# Fitting a helical minibinder to a transposase

A phenylalanine at the end of a helix is the landmark of this site on a transposase, an enzyme that moves DNA segments. A neighbouring helix offers small and nonpolar side chains, followed by an arginine and a lysine. The binder is a 63-residue miniprotein with two helices.

Target sequence: MNVPLRCPDYSSVSKRAKSVNVCFKTPTRGEIAHLVIDSTGLKVFGEGKWKVKNHGKERRRTWRKLHLAVDSRTHEVICADLSLNNVTDSEAFPGLIRQTHRKIRAAAADGAYDTRLCHDELRRKKISALIPPRKGAGYWPVEYADRNRAVANQRLTGSNARWKWTTDYNRRSIAETAMYRVKQLFGGSLTLCDYDGQVVEALGMVRALNKITKAGMPESVRIA

Starting binder: MSKELREKIRKAAKEVTEDYSEEVYEELEENPKNPLEVIEELSEKIEKAFMAKVKEILKEERQ

The predicted pose of the binder on its target:
Amino acid sequence: MNVPLRCPDYSSVSKRAKSVNVCFKTPTRGEIAHLVIDSTGLKVFGEGKWKVKNHGKERRRTWRKLHLAVDSRTHEVICADLSLNNVTDSEAFPGLIRQTHRKIRAAAADGAYDTRLCHDELRRKKISALIPPRKGAGYWPVEYADRNRAVANQRLTGSNARWKWTTDYNRRSIAETAMYRVKQLFGGSLTLCDYDGQVVEALGMVRALNKITKAGMPESVRIA
Amino acid sequence: MSKELREKIRKAAKEVTEDYSEEVYEELEENPKNPLEVIEELSEKIEKAFMAKVKEILKEERQ
Repeated sequence: MNVPLRCPDYSSVSKRAKSVNVCFKTPTRGEIAHLVIDSTGLKVFGEGKWKVKNHGKERRRTWRKLHLAVDSRTHEVICADLSLNNVTDSEAFPGLIRQTHRKIRAAAADGAYDTRLCHDELRRKKISALIPPRKGAGYWPVEYADRNRAVANQRLTGSNARWKWTTDYNRRSIAETAMYRVKQLFGGSLTLCDYDGQVVEALGMVRALNKITKAGMPESVRIA
Repeated sequence: MSKELREKIRKAAKEVTEDYSEEVYEELEENPKNPLEVIEELSEKIEKAFMAKVKEILKEERQ
């Protein structure tokens, strides 16, 4: 009856991911006008079922972050990655964006991505940054023009509301829809117990989502 | 999407993932020279197997 020992949670195993350009790939081509980045949590299944009690305490659930970059026009997931839950959204962002070599005009993300790291990556790739600055944000050096423009708007109007309206920031809801669809189609959990297996599983889910999106599964059923 | 259809799709996803679990374990534990390519290839296999089950499920729903 010693099943749980076959799946140890070793964070060091995840270090095998290299900077080799082996990543989530899509066959689509051409320029991406508007990319939306966000993340969501997936529960790691298996810990709660067979080990729910330990001296009257429940064990904390383990979960992972699924990071997605979605083309807001086509609804296609362009980039996908899985990380431990203690990796910040901004820390995962450069690696995520580098999965694609397609030209991107603009990228939108929530305020968790308002960091030098994310803005530097967007500037390096010549992508317009649509990231709301935090409340009370200060200006950065002049080369951060997109961010400084958003800060100026925030200071002038007292919030990010007008900036969001003028940049059509709310197209970002497309990424929420993609994450919702992943959870609706596959559930909110990962069943494989080792980290690299969880990456395989998560990428398989996202690949399938893209296939379902292209097939127009809900709409294609109406062909008749 | 109906509740019944969603449950069938979720069940298919779990079944496919479980069916490939031993292969995933073996390929990754063997310390492959290019682990990222192995991860990519296995994820494509899982996706293709899952899509085959989805197509079967949708075919049954149209009848």

All structures and outcomes here are computed predictions, with no affinity measurement behind them.

The binder's first helix runs past the target's landmark, Phe186, and the loop that follows it. Its second helix lies along the target helix bearing Val200, Ala208 and Lys211. Every change is made in the binder, and each variant is built on and compared with the running best, initially the starting design.

## Variant 1

Together, L36N, L42F, S43Y and M51V are predicted to impair binding severely. In the binder's second helix, Leu36, Leu42 and Met51 cover nonpolar target surface, while Ser43 sits against the target's Val200 and Leu203 and hydrogen-bonds to its Arg207. Tyrosine may be too bulky for that spot, but the variant has no reliable pose in which to check.

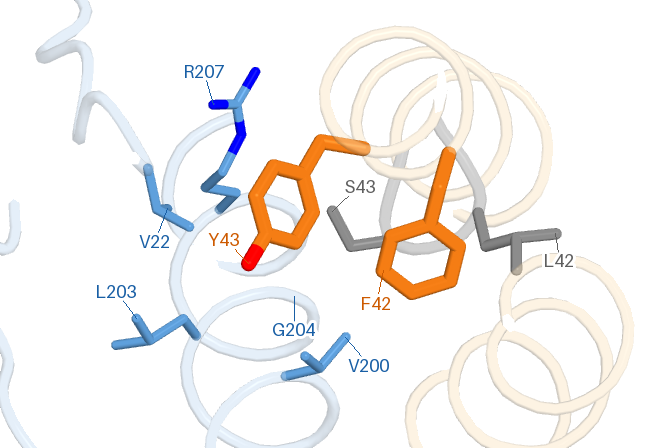
S43Y and L42F near the target's Val200, Leu203 and Arg207, with old side chains gray, new ones orange and target residues blue. In every panel, a dashed line is a polar contact in that particular model; the discussion ignores those that don't recur across predictions.

## Variant 2

The variant with L36M, I39L, E44D and F50Y ranks far worse. These changes look conservative, yet its placement on the target becomes uncertain. The binder's Phe50 normally lies against the target's Phe186 and Ala208, where an added hydroxyl might lack a partner. Any of the other changes could also contribute.

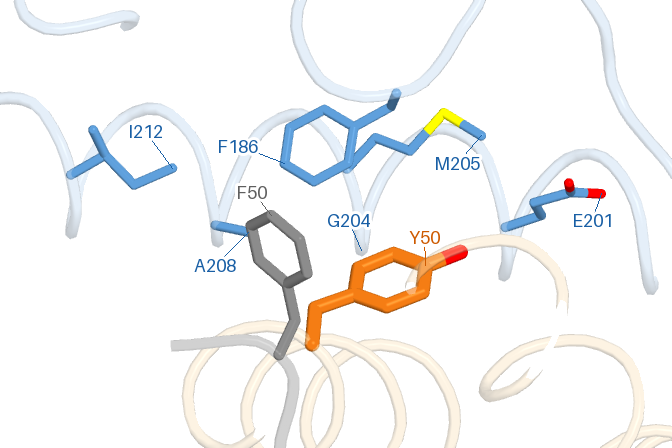
F50Y beside the target's Phe186, Met205 and Ala208.

## Variant 3

R6G, A13M, L42R and R62H are expected to reduce affinity sharply. The binder settles in a different pose, with Met13 against the target's Glu201 and Met205, whereas Ala13 rested on its Phe186. Binder Gly6 loses target Gln184, and binder Arg42 loses target Val200, although His62 now reaches target Ala215. One reading is that the original pose needs a small residue at position 13.

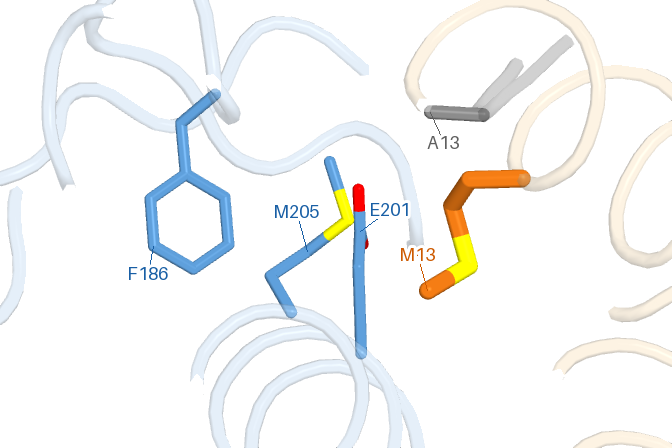
A13M with the target's Phe186, Glu201 and Met205.

## Variant 4

With R10K, E47Q, F50L and L58M, the design is expected to be a much weaker binder. Its Arg10 hydrogen-bonds to the backbone of the target's Lys183 and Gln184, at the helix end, while Lys10 only lies against target Gly187. Keeping the charge does not keep the bonds. Binder Gln47 also gives up the salt bridge to target Lys211. Leu50 still meets target Phe186, and Met58 loses a marginal contact. The four effects cannot be separated.

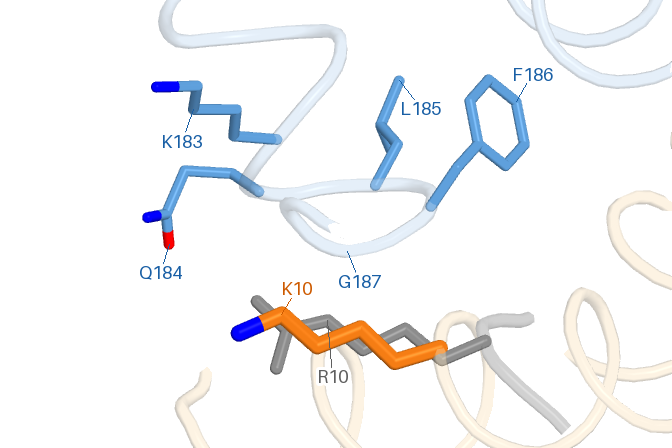
R10K beside the target's Lys183, Gln184 and Gly187.

## Variant 5

M1F, R10I, E37S and L42F give a variant that ranks worse. The binder's Ile10 touches the target's Phe186 and Gly187, but its side chain cannot donate hydrogen bonds, and binder Phe42 only grazes target Val200. Position 37 stays off the interface. Binder Phe1 gains packing on target Leu185 and Val221, and binder Lys14 bonds to the target backbone, apparently without making up the loss.

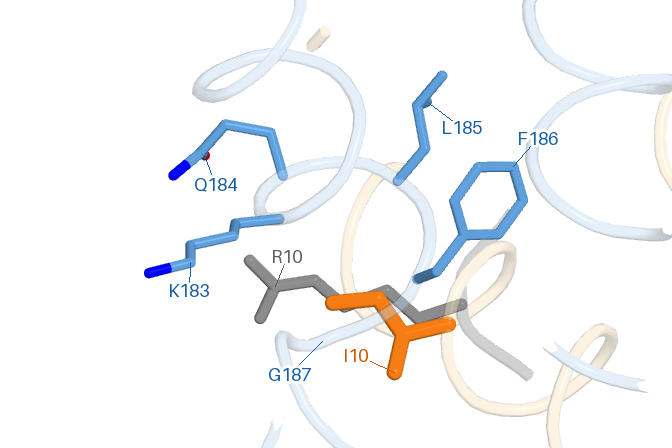
R10I against the target's Phe186 and Gly187.

## Variant 6

L36F with F50M is predicted to leave binding about the same. The binder's Phe36 keeps the target's Val20 but loses its Val22. Binder Met50 keeps target Phe186 and trades Ala208 for Met205, suggesting that a flexible nonpolar chain can stand in for the ring. Binder Arg10 loses its bond to target Lys183, so that bond alone seems dispensable. The starting design remains the running best.

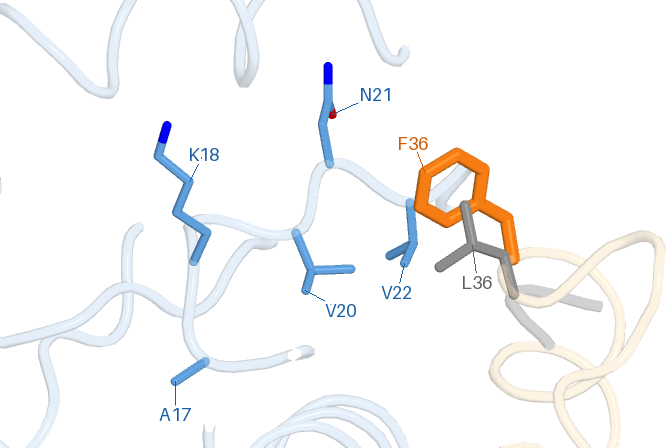
L36F near the target's Val20, Asn21 and Val22.

## Variant 7

Combining R6Y, L36M, I39W and M51Y is expected to reduce affinity greatly. No dependable pose emerges. The binder's Ile39 normally fits against the target's Val199 and Val200, and its Met51 against the target's Ala208, Lys211 and Ile212. Large, rigid rings may crowd these places.

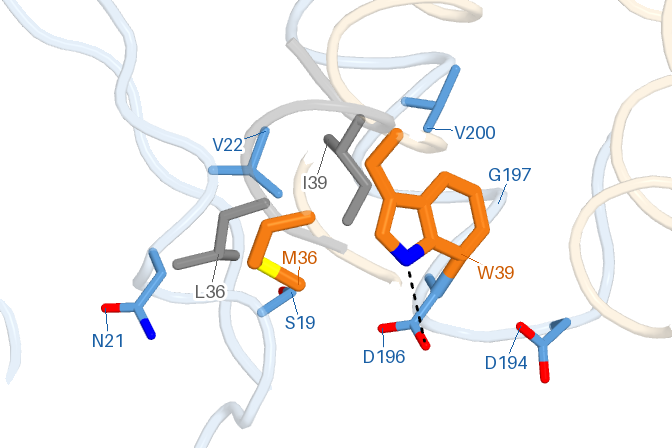
I39W and L36M near the target's Val22, Asp196 and Val200.

## Variant 8

E37Y plus E47D ranks far worse. The binder's Glu37 has no lasting target contact, whereas its Glu47 stretches along the target's Arg207, Ala208 and Lys211. Aspartate is one carbon shorter and may hold its charge too close to nonpolar surface. This is an inference, since the variant cannot be placed with confidence.

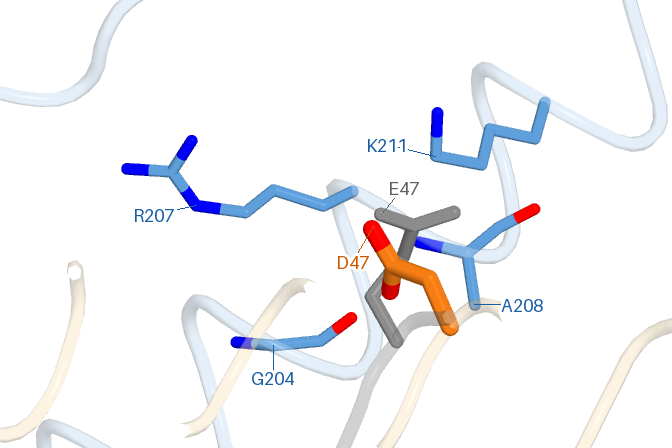
E47D beside the target's Arg207, Ala208 and Lys211.

## Variant 9

The set I9F, R10F, V24I and L36M is predicted to impair binding. The binder's Phe9 and Ile24 keep their predecessors' partners, and its Met36 trades the target's Val20 for Arg16. Binder Phe10 covers target Leu185, Phe186 and Gly187 but forms no backbone hydrogen bonds. Nonpolar bulk seems a poor substitute for a donor here.

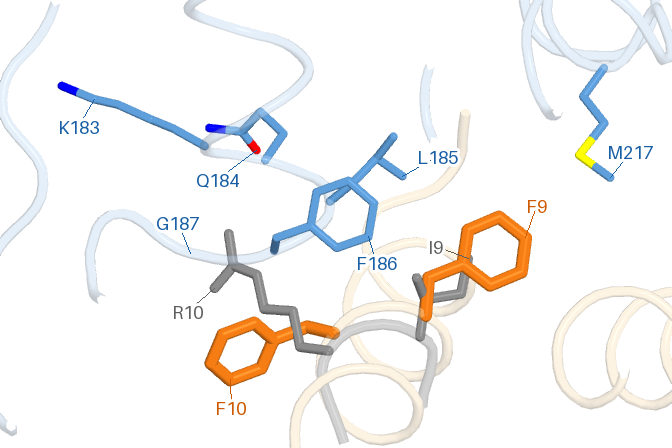
R10F and I9F beside the target's Leu185, Phe186 and Gly187.

## Variant 10

Pairing R10F with L36V is expected to make a much weaker binder. Position 10 again loses its hydrogen bonds, and the binder's shorter Val36 leaves the target's Val20 and Val22, merely brushing Asn21 and Cys23. That lost packing could explain a larger drop than in variant 9, though the accompanying changes differ too.

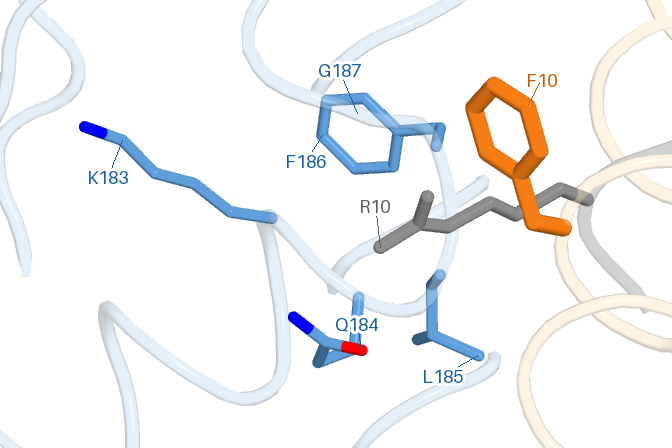
R10F with the target's Lys183, Gln184, Phe186 and Gly187.

## Variant 11

E47D and L58I are predicted to impair binding heavily. The binder's Leu58 hardly reaches the target's Met217, yet the pose is again unresolved. Aspartate 47 has now appeared with two different changes at the binder's periphery and fared similarly, making it the likelier cause.

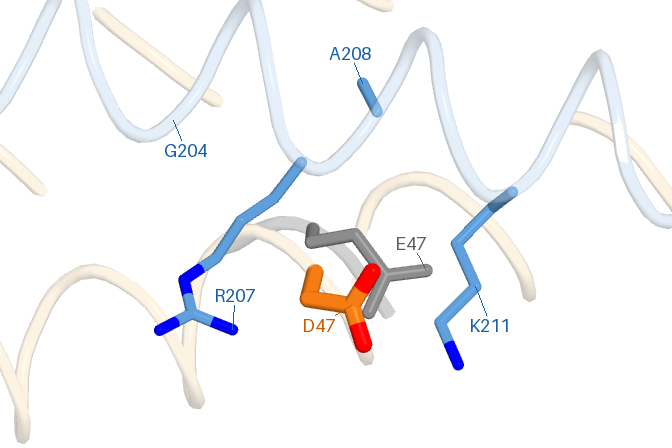
E47D near the target's Gly204, Arg207 and Lys211.

## Variant 12

E47M with V54I is expected to enhance affinity. The binder's Met47 forfeits the salt bridge but still lies along the target's Arg207, Ala208 and Lys211, and now reaches Gly204. Glycine leaves room on a helix surface that a long nonpolar chain can fill, which polar aspartate and glutamine would do less well. Binder Phe50 adds target Gly204 and Met205, while Ile54 keeps target Met217. Neither change is tested alone, and both are carried into the new running best.

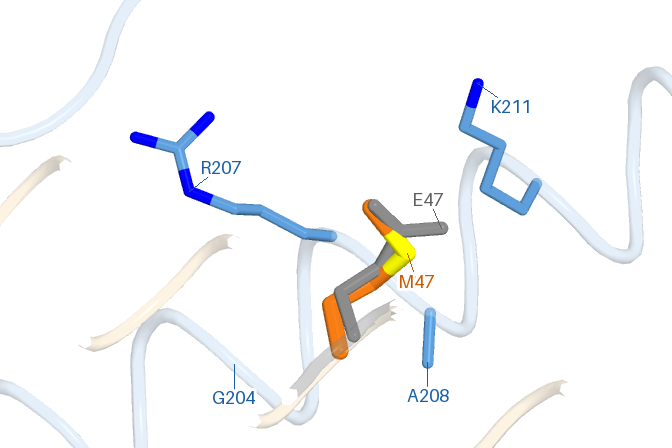
E47M along the target's Gly204, Arg207, Ala208 and Lys211.

## Variant 13

Adding P32V, E40T, L42Q and E44Q gives a design that ranks far worse. In the running best, the binder's Glu44 forms a salt bridge with the target's Arg207, and its Leu42 covers the target's Val200. Glutamine removes the charge from the former and makes the latter polar. The binder's loop also loses a stiffening proline. Without a trustworthy pose, the cause stays open.

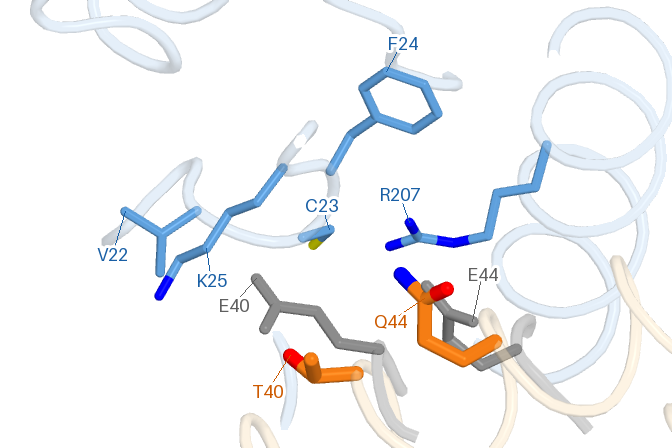
E40T and E44Q, laid onto the earlier design's pose, near the target's Val22, Cys23 and Arg207.

## Variant 14

K14Y, L36F, I39L and E44A are expected to reduce affinity drastically. The variant finds no convincing placement. Alanine cannot maintain the salt bridge to the target's Arg207, and the binder's contacts from position 14 to target Thr191 and from position 39 to target Val200 may also suffer. L36F was tolerated in variant 6, which points toward the other changes.

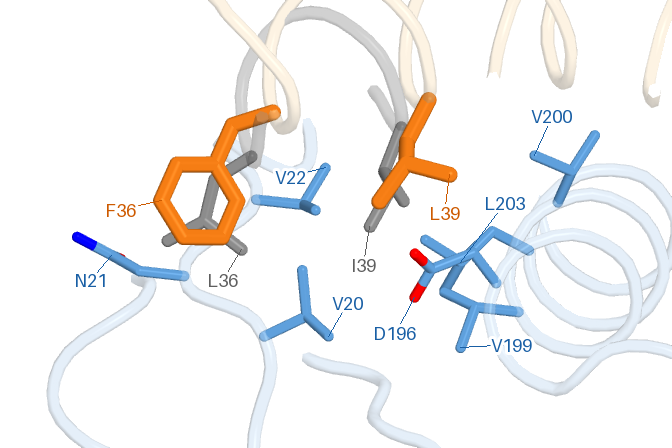
I39L and L36F near the target's Val20, Val199 and Val200.

## Variant 15

The L42I and F50I variant is expected to be a weaker binder. Its Ile42 still meets the target's Val200. Its Ile50, however, retains only the target's Phe186, losing Gly204, Met205 and Ala208. A short, branched side chain probably cannot span the two target helices. The binder's Thr17 and Glu18 also lose target Thr191.

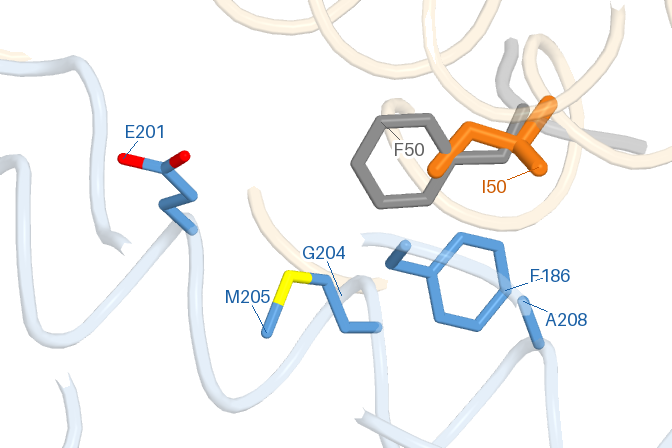
F50I among the target's Phe186, Gly204, Met205 and Ala208.

## Variant 16

R6L together with F50Q ranks worse. The binder's Leu6 replaces a hydrogen bond to the target's Gln184 with packing on Gln184 and Ile223. Binder Gln50 only skims the residues that phenylalanine covered, as might be expected of an amide on a nonpolar patch. The first helix again loses target Thr191.

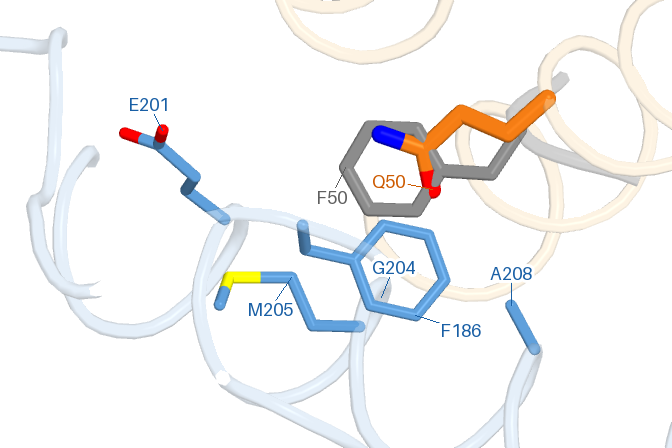
F50Q beside the target's Phe186, Met205 and Ala208.

## Variant 17

A13G, S21L, L36H and F50K are predicted to impair binding markedly. The pose is too uncertain to read. Both binder Ala13 and Phe50 normally touch the target's Phe186, so this variant removes a methyl group on one side and introduces a charge on the other. Glycine may also loosen the binder's first helix.

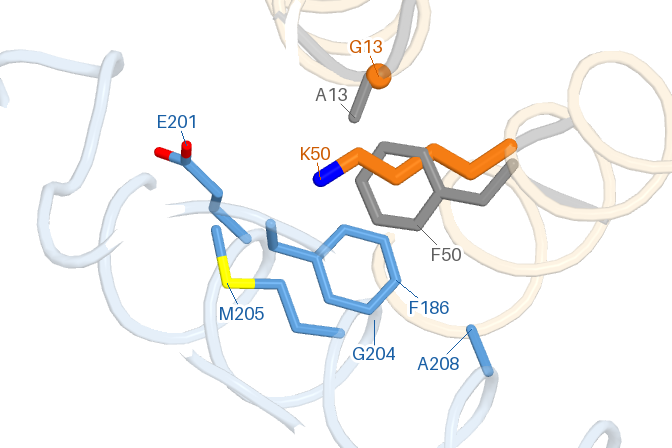
F50K and A13G, laid onto the earlier design's pose, around the target's Phe186, Met205 and Ala208.

## Variant 18

R10Q, E18K, P35I and E40N are predicted to improve binding. Unlike the earlier replacements at position 10, the binder's Gln10 preserves the hydrogen bonds to the backbone of the target's Lys183 and Gln184. Binder Asn40 turns a glancing contact into a hydrogen bond with target Arg207. Binder Ile35 reaches target Asp196, where proline had no steady contact, and Lys18 stays on target Thr191. The gain belongs to the group, and all four changes are carried forward.

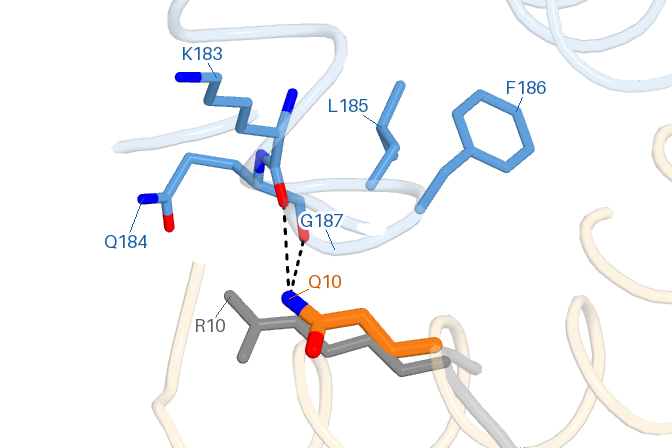
R10Q beside the target's Lys183, Gln184, Phe186 and Gly187.

## The final design

Variant 18 is the best overall. It ranks better than the start, has a confidently modelled interface, and carries R10Q, E18K, P35I, E40N, E47M and V54I.

Final binder: MSKELREKIQKAAKEVTKDYSEEVYEELEENPKNILEVINELSEKIMKAFMAKIKEILKEERQ

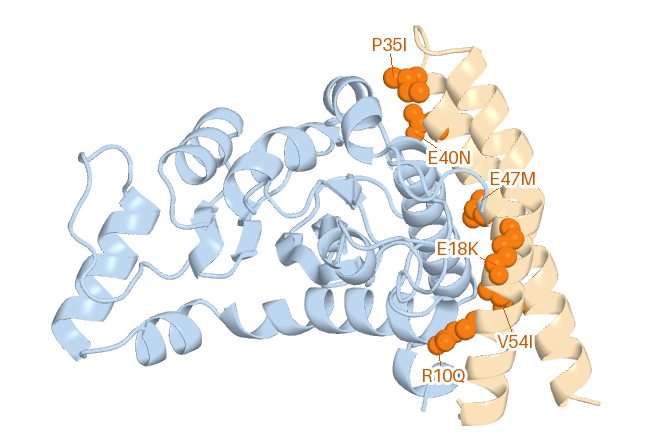
The whole final complex, with the target pale blue, the binder pale orange and side chains that differ from the start as orange spheres.

## What this target wants

The predictions favor nonpolar cover around the target's Phe186, Gly204, Met205 and Ala208. On the binder, this means phenylalanine at 50, with methionine a possible substitute, methionines at 47 and 51, and a small alanine at 13. Binder Val24, Ile39 and Leu42 extend the cover over target Val200, and Leu36 meets target Val20.

Polar contacts border this core. The predictions favor glutamine or arginine at binder position 10, bonded to the backbone of target Lys183 and Gln184. Target Arg207 is served by binder Asn40, Ser43 and Glu44, while the salt bridge to target Lys211 appears expendable.

The predictions argue against binder aspartate at 47, nonpolar residues at 10, polar or short branched residues at 50, bulky rings at 39 or 43, and loss of the glutamate at 44. Because the changes always come in groups, each of these preferences is an inference, firmest where a position is varied repeatedly.